# A helical minibinder against a Methylobacterium ferritin-like protein

## The starting complex

The target is a ferritin-like domain-containing protein from Methylobacterium. All structures and binding effects here come from computation, not measurement.

Target sequence: MSGPDSLKEVYLDEMQDLWSANDQMVRAVQELGGQVSDANLKRMLDRSVDGIRKHTDVLKSLIRANGGEPRPEPCKGMEGLVAEALKHGIKAASPDSRLRDVAIIAQYQRMSHYGLAGFGSAAA

Starting binder, 68 residues: MDKELQKEIFKARYKLLKELEEDGANPEIVKEKEEDFKQSFAIFLYIFDGEPGLTEEEVEERIEELAQ

Predicted starting complex, target first:
């Protein structure tokens, strides 16, 4: 088993997976942001989307630098997180705007921690 | 992800929870969301400050600092 080539393939898969997770999270956060009542929270979510997009640009560059295909691979973990977020933030959202905003923030932070934990592991 | 932005979002979440708590409506739901907040914040401390395994009391102390 070749160590360097095998490790490189693992990093490529992880980066492609994170790219997919980022794309899914951006779409979900933008949709959830449309339901947020607190204007300051909406602005903070928009800033987060910008950060996620910049992170994705870094992932694209790293994939290309390592000779990988410049495409995302579907991330099943984030698919589940997105489904849960849209359920609690939109489909089954509370009629109380403050409870709705809390639910949206909670789901956003769950998705964000998933991505950060994955990126941190790859960087270590 | 920007640590300072995450802190501001946690502050906003905390403020909403305190307002809901003072309102007194939906107390069981608010209690559930407060426990969820603590869990989320513990994960934040692990990710950004490298502090795993904090006790509930230690996490609560850090929440009080955040709320300052």
């Amino acid at each position: 088993m070749s160590g360097p080539d095998s490790l490189k393939e693992v990093y490529l898969d992880e980066m492609q997976d994170l790219w997919s997770a980022n794309d899914q999270m951006v779409r979900a956060v933008q949709e959830l942001g449309g339901q947020v009542s607190d204007a300051n929270l909406k602005r903070m979510l928009d800033r987060s989307v910008d950060g996620i997009r910049k992170h994705t640009d870094v992932l694209k560059s790293l994939i290309r630098a390592n000779g990988g295909e410049p495409r995302p691979e579907p991330c099943k973990g984030m698919e589940g997180l997105v489904a849960e977020a849209l359920k609690h933030g939109i489909k089954a959202a509370s009629p109380d705007s403050r409870l709705r905003d809390v639910a949206i923030i909670a789901q956003y932070q769950r998705m964000s921690h998933y991505g950060l934990a994955g990126f941190g592991s790859a960087a270590a | 992800m920007d640590k300072e932005l995450q802190k501001e979002i946690f502050k906003a979440r905390y403020k909403l929870l305190k307002e809901l708590e003072e309102d007194g409506a939906n107390p069981e739901i608010v209690k559930e969301k407060e426990e969820d907040f603590k869990q989320s914040f513990a994960i934040f401390l692990y990710i950004f400050d490298g502090e795993p395994g904090l006790t509930e009391e230690e996490v609560e102390e850090r929440i009080e600092e955040l709320a300052q």

The binder lays helix 1 across a mostly helical surface. Its Leu5, Gln6 and Ile9 meet the target around Met44 and Tyr108, Arg13 reaches the target's Ile105, Ala106 and Gln109, and Leu16, Leu17, Leu20 and Asp23 gather around the target's Arg98 and Val102. Helix 2 contacts the target's Leu99, Val102, His113 and Leu116. Each design is built on the current lead and compared with it, beginning with this sequence.

## Helix 1 and the contact with His113

The first design is Leu16Gly + Asp23Tyr. Leu16 packs against the target's Arg98, Asp101 and Val102, and Asp23 forms a salt bridge with that arginine. My read is a large loss in predicted affinity, with no reliable pose. Removing both a hydrophobic contact and a charge pair plausibly undoes this end of the interface.

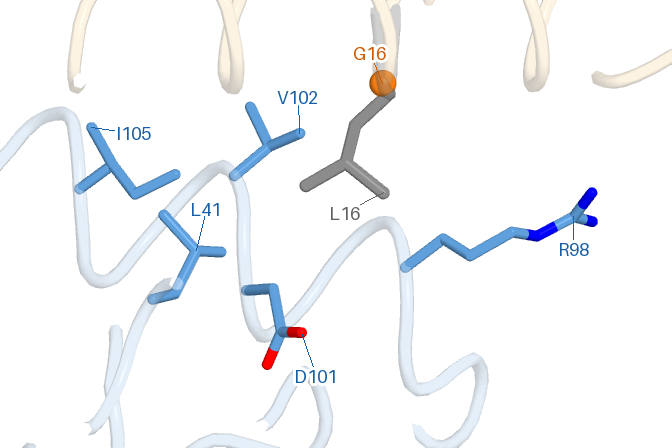
Leu16Gly is overlaid on the earlier pose near target Arg98, Asp101 and Val102, with the old side chain gray, the new one orange and target residues blue. Only one of the repeated predictions is pictured each time, with dashes for its possible hydrogen bonds; only those that persist from model to model count as bonds in the text.

Leu16Thr + Glu19Tyr changes the same leucine and a glutamate that only grazes the target's Arg98. The model suggests that the pair severely hinders recognition, and it cannot place the binder with confidence. Threonine may be too short and polar to replace leucine, though the tyrosine could contribute.

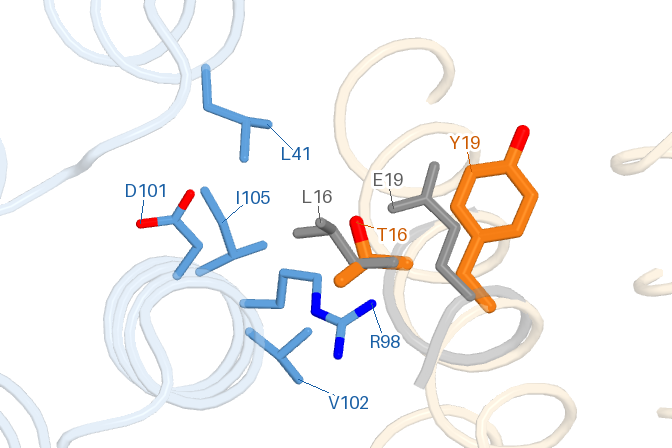
Leu16Thr + Glu19Tyr is shown with target Arg98, Asp101 and Val102.

In Phe10Asn + Ile43Leu, the old phenylalanine rests on the target's Gln109 and the isoleucine on its His113. This is predicted to be a better binder and becomes the current lead. Asn10 hydrogen-bonds to Gln109 and Leu43 keeps the histidine contact, while the binder's Met1 and Ile29 lose the target's Ile52 and Leu99, respectively. The amide pairing may explain the gain, but neither mutation is tested alone.

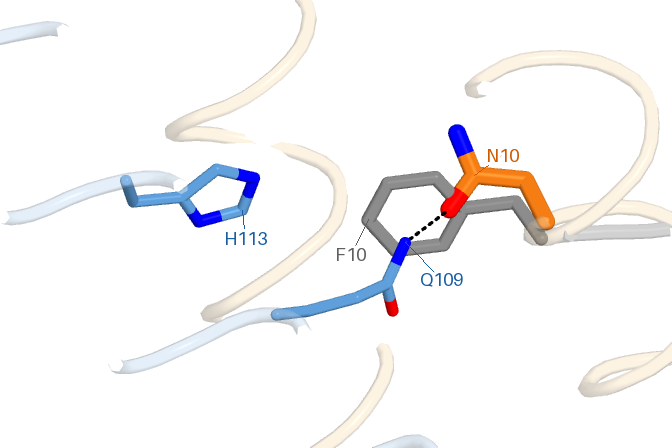
Phe10Asn is shown with target Gln109 and His113.

Leu20Asn + Leu43Pro replaces one leucine lying against the target's Arg98 and Leu99 and another against its His113. Set against the current lead, its computed binding is far inferior. No convincing pose emerges. Asparagine gives up nonpolar surface and proline probably distorts helix 2, so either could be responsible.

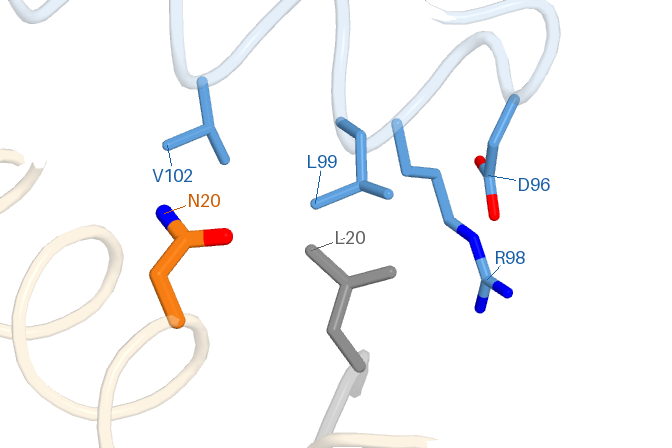
Leu20Asn is overlaid on the earlier pose near target Arg98, Leu99 and Val102.

## The middle of helix 1 and its flanks

Next is Met1Val + Arg13Ile. Met1 touches the target's Leu116, while Arg13 lies along its Ile105 and Ala106 and hydrogen-bonds to its Gln109. The predicted effect is an impairment. Val1 has no stable contact, and Ile13 packs against the target's Leu41, Val102 and Ile105. The binder's Ile29 regains Leu99, but its Ile9 loses Gln109. The new packing may not repay the lost hydrogen bond.

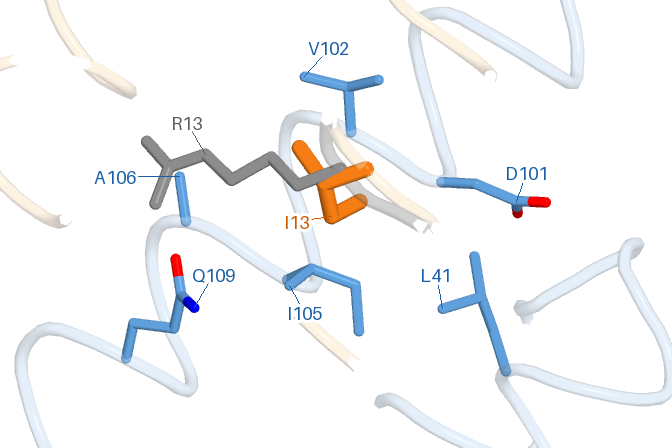
Arg13Ile is shown with target Leu41, Val102, Ile105 and Gln109.

Leu16Arg alone replaces the leucine sitting on the target's Arg98 and Val102. I read the prediction as a steep drop in affinity, and the pose becomes uncertain. A long cation probably suits neither the valine nor the neighbouring positive charge. Like the glycine and threonine designs, this points to a need for nonpolar bulk.

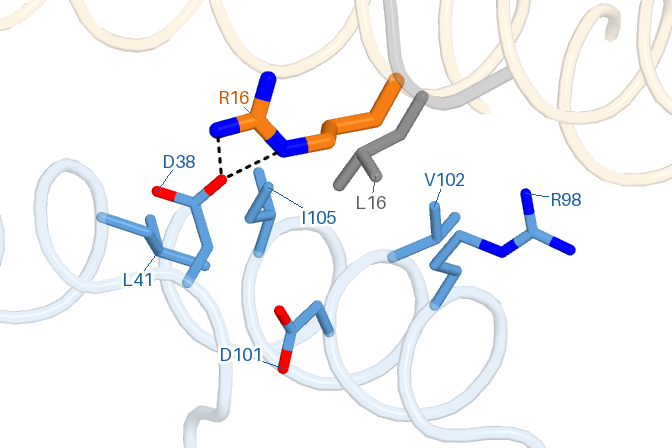
Leu16Arg is shown with target Arg98, Asp101 and Val102.

Asn10Asp + Arg13Ile changes both residues that hydrogen-bond to the target's Gln109. The model suggests that recognition suffers greatly, and it offers no dependable pose. Neither new side chain can donate a hydrogen bond. The setback exceeds that of the earlier Ile13 design, so Asp10 may add harm of its own.

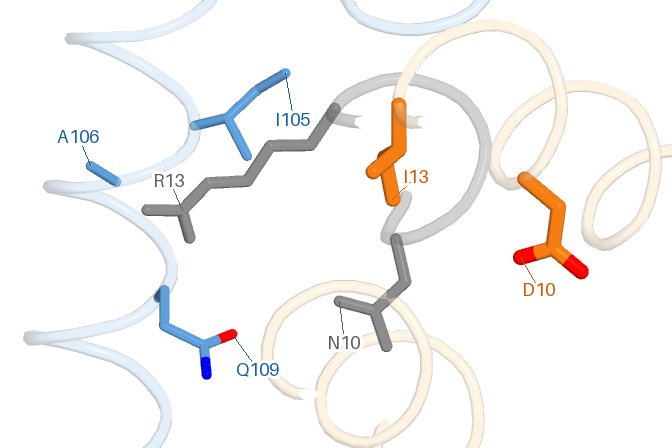
Asn10Asp + Arg13Ile is shown with target Ile105, Ala106 and Gln109.

Asp23Glu + Asp36Asn alters the salt-bridge partner of the target's Arg98 and a helix 2 residue that brushes its Ala106. This is expected to be a worse binder. Glu23 keeps the salt bridge, and Asn36 makes no lasting contact. Such small contact changes do not explain the result.

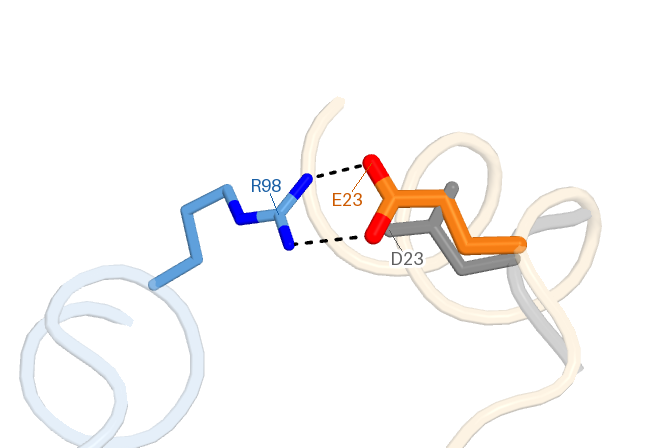
Asp23Glu is shown with target Arg98.

Asn10Tyr + Leu43Thr revisits the hydrogen bond to the target's Gln109 and the packing against its His113. Its computed binding is superior, and it becomes the current lead. Tyr10 packs against Gln109 and hydrogen-bonds to His113, which Thr43 still touches. The binder's Gln6 gains packing with the target's Tyr108 and its Ile29 with Leu99, while its Ile9 loses Gln109. Tyrosine may combine phenylalanine's surface with asparagine's ability to hydrogen-bond, although Thr43 could share the credit.

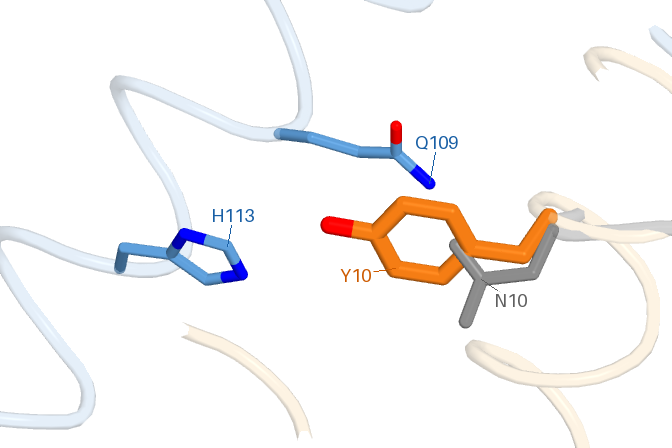
Asn10Tyr is shown with target Gln109 and His113.

## The rim and the surface around Met44

Glu8Asp + Glu19Gln changes residues that skim the target's Met44 and Arg98, respectively. The prediction is a wash, so the current lead stays. Both contacts remain marginal, which may be why shortening one side chain and neutralizing the other matters little.

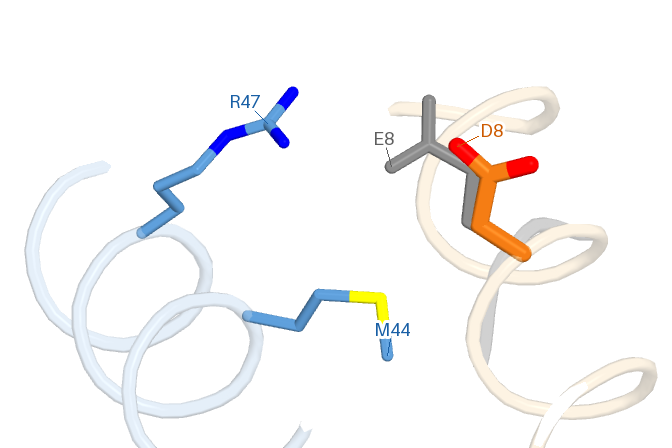
Glu8Asp is shown with target Met44 and Arg47.

Asp36Leu + Phe44Tyr involves helix 2 residues in faint contact with the target's Ala106 and His113, respectively. My read is a loss in predicted affinity. Leu36 finds no steady partner, Tyr44 stays peripheral, and the binder's Leu16 loses a contact with the target's Asp101. Both designs replacing Asp36 fare worse, but each carries another mutation, and the cause is unclear.

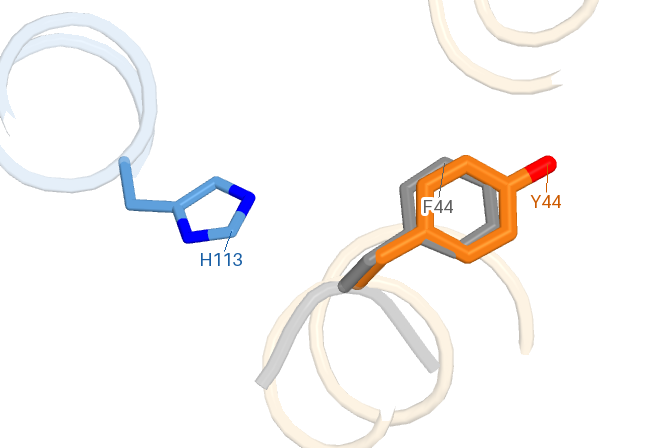
Phe44Tyr is shown with target His113.

Ala12Leu enlarges a small residue that touches the target's Leu41. The model suggests that this enhances recognition, and it becomes the current lead. Leu12 reaches the target's Asp38, Leu41, Met44 and Ile105. The binder's Asp2 gains a salt bridge with the target's Arg47 and its Ile9 gains Ile105, though its Leu16 loses Asp101. Leucine probably fills a largely hydrophobic space that alanine leaves open.

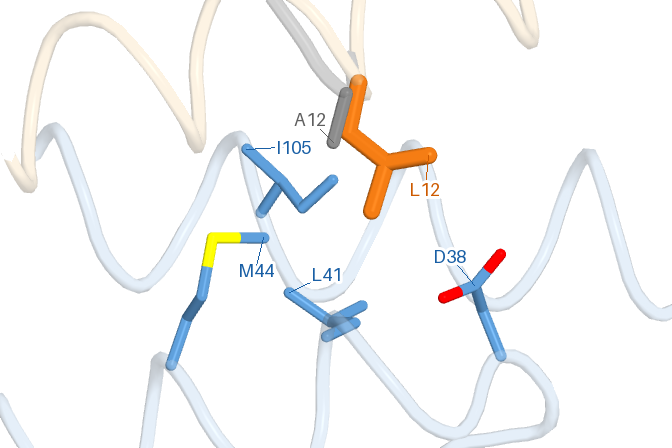
Ala12Leu is shown with target Asp38, Leu41, Met44 and Ile105.

## Around Val102 and Ile105

In Leu17Phe + Asn26Tyr, the leucine packs against the target's Val102 and the loop asparagine just reaches its Leu99. This is predicted to be a worse binder. Tyr26 packs against the target's Asp96 and Leu99 and hydrogen-bonds to the aspartate, but Phe17 hardly meets Val102 and the binder's Leu16 loses Arg98. New loop contacts apparently fail to offset looser packing along helix 1.

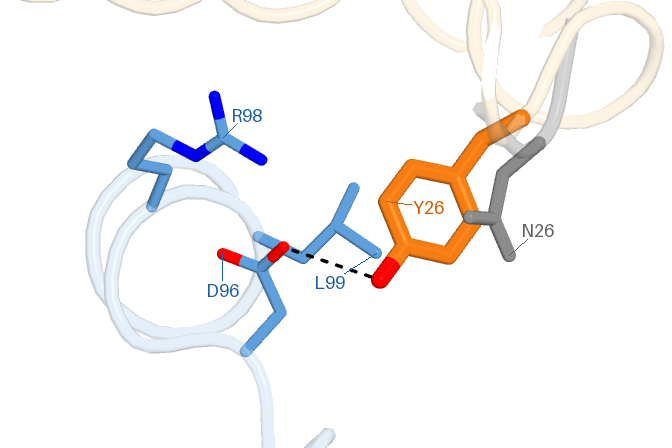
Asn26Tyr is shown with target Asp96, Arg98 and Leu99.

Leu12Met + Glu19Phe replaces the leucine nestled among the target's Asp38, Leu41, Met44 and Ile105, plus the glutamate at the edge of its Arg98. Against the current lead, computed binding is inferior. Met12 trades Ile105 for the target's Asn40, and Phe19 packs against Arg98. Branched leucine may fit the hollow better, though the phenylalanine could also be costly.

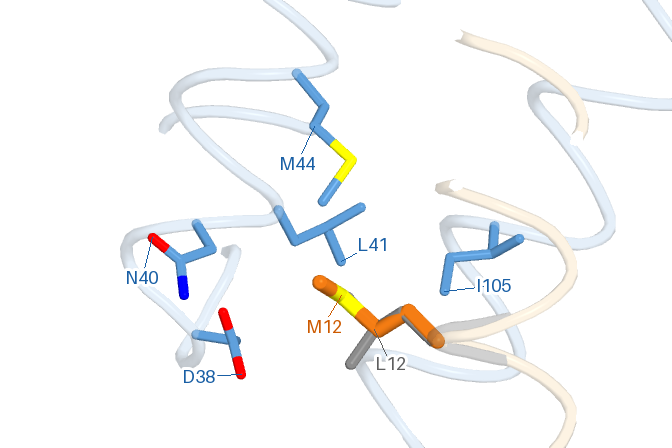
Leu12Met is shown with target Asp38, Asn40, Leu41, Met44 and Ile105.

Arg13Val alone changes the residue spanning the target's Ile105, Ala106 and Gln109. The predicted effect is a severe impairment. Val13 retains only Ile105. Together with the isoleucine designs, this suggests that the position needs arginine's reach and hydrogen-bonding tip, which short branched side chains lack.

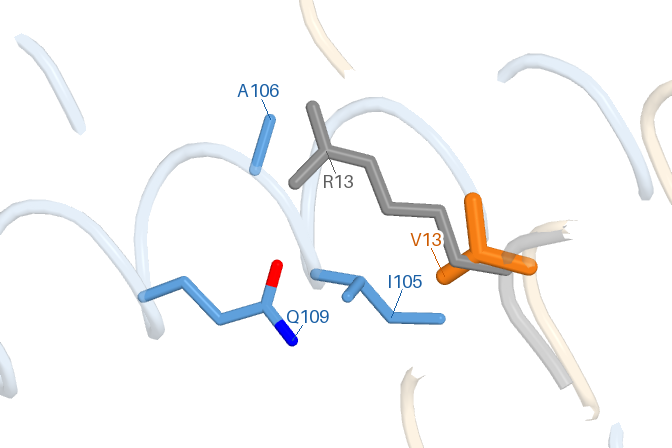
Arg13Val is shown with target Ile105, Ala106 and Gln109.

Leu16Val + Phe44Leu shrinks the residue on the target's Arg98 and Val102 and another that grazes its His113. I read this as a decline in predicted affinity. Val16 keeps both partners and Leu44 remains marginal. Valine's nonpolar character may preserve the pose while its shorter reach loosens the fit, but its effect is not isolated.

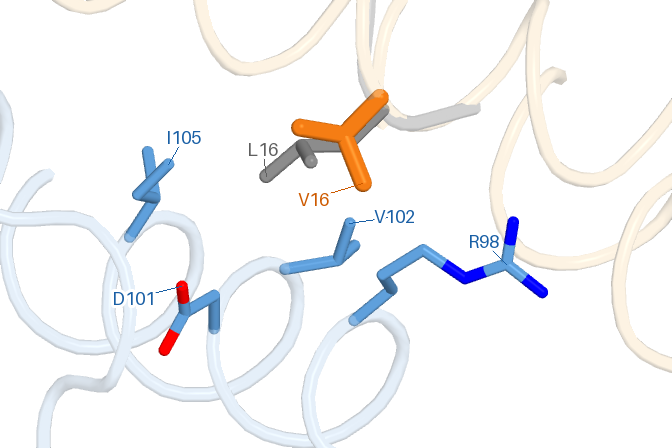
Leu16Val is shown with target Arg98, Asp101 and Val102.

Leu20Met swaps the leucine against the target's Arg98 and Leu99. The model suggests that recognition is essentially unaffected, and Leu20 stays. Methionine keeps the same partners, so a similarly sized nonpolar side chain seems sufficient.

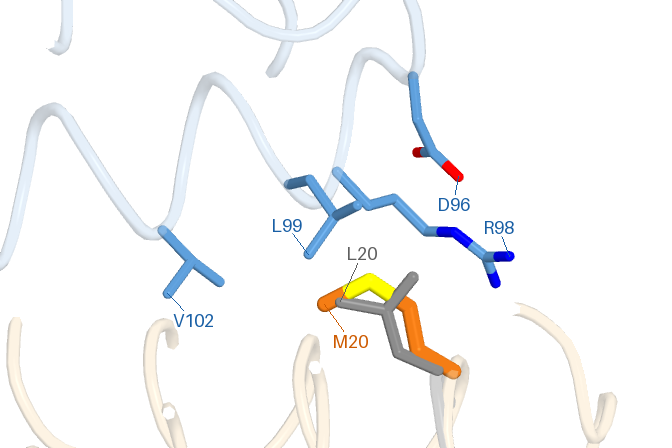
Leu20Met is shown with target Arg98, Leu99 and Val102.

## Around Tyr108

Ile9Leu changes the branching of a residue packed against the target's Met44, Ile105 and Tyr108. This is predicted to be a neutral change and is not kept. Leu9 holds the same contacts, while the binder's Gln6 leaves Tyr108 to hydrogen-bond with the target's Gln109 and Ser112. Either isomer appears to fill the space.

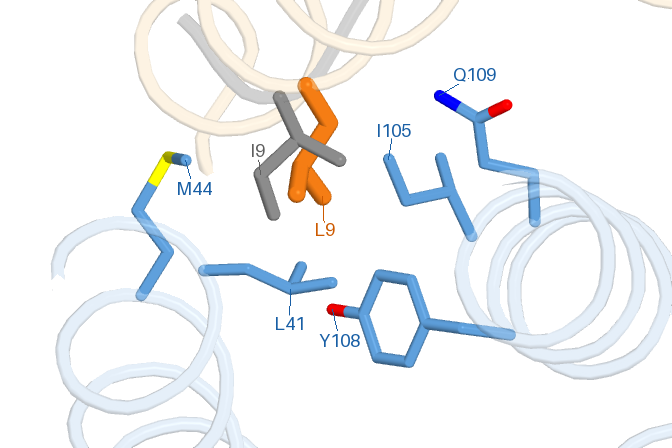
Ile9Leu is shown with target Met44, Ile105 and Tyr108.

In Gln6Phe + Ser40Gln, the old glutamine packs against and hydrogen-bonds to the target's Tyr108, and the serine brushes its Gln109 and His113. Computed binding is inferior to that of the current lead. Phe6 spreads over the target's Tyr108, Gln109, Ser112 and His113, and Gln40 hydrogen-bonds to the backbone of its Ala106. Losing the polar group at position 6 may outweigh these additions, or the larger side chains may crowd the interface.

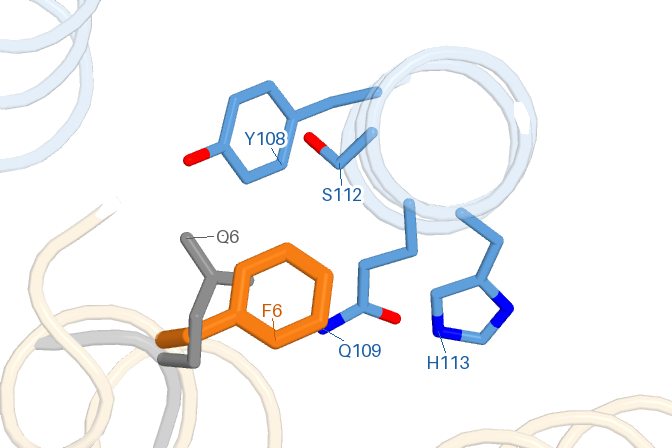
Gln6Phe is shown with target Tyr108, Gln109, Ser112 and His113.

## The complex as a whole

The best design is the one produced by Ala12Leu, which differs from the start by Phe10Tyr + Ala12Leu + Ile43Thr. It is predicted to bind far better than the start, with a confidently modelled interface. Tyr10 still packs against the target's Gln109, but its hydrogen bond to His113 does not appear in this model.

Final sequence: MDKELQKEIYKLRYKLLKELEEDGANPEIVKEKEEDFKQSFATFLYIFDGEPGLTEEEVEERIEELAQ

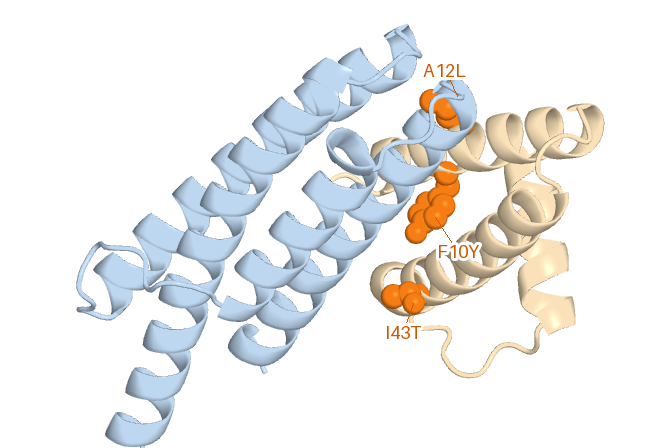
The whole final complex is shown with the target pale blue, the binder pale orange and side chains that differ from the start as orange spheres.

## What this target wants

The predictions favor an aliphatic stripe along binder helix 1: leucine at 12 against the target's Leu41, Met44 and Ile105, and leucine at 16 against its Arg98 and Val102. Position 9 accepts isoleucine or leucine, and position 20 leucine or methionine. The best design also keeps Leu5 on the target's Met44 and Leu17 on its Val102.

Among polar contacts, the clearest preference is for Arg13, reaching the target's Gln109. Evidence from paired mutations also supports Gln6 near the target's Tyr108, Asp23 opposite its Arg98, and an uncharged hydrogen-bonding residue at 10, best as tyrosine alongside Thr43. On helix 2, Thr43, Ile47 and Phe48 cover the target's His113 and Leu116.

The predictions argue against arginine at 16 and short branched residues at 13. Less certainly, they disfavor small or polar residues at 16, asparagine at 20, aspartate at 10 and proline within helix 2. Designs that add aromatic rings at the rim bring no predicted gain, even when those rings make new contacts.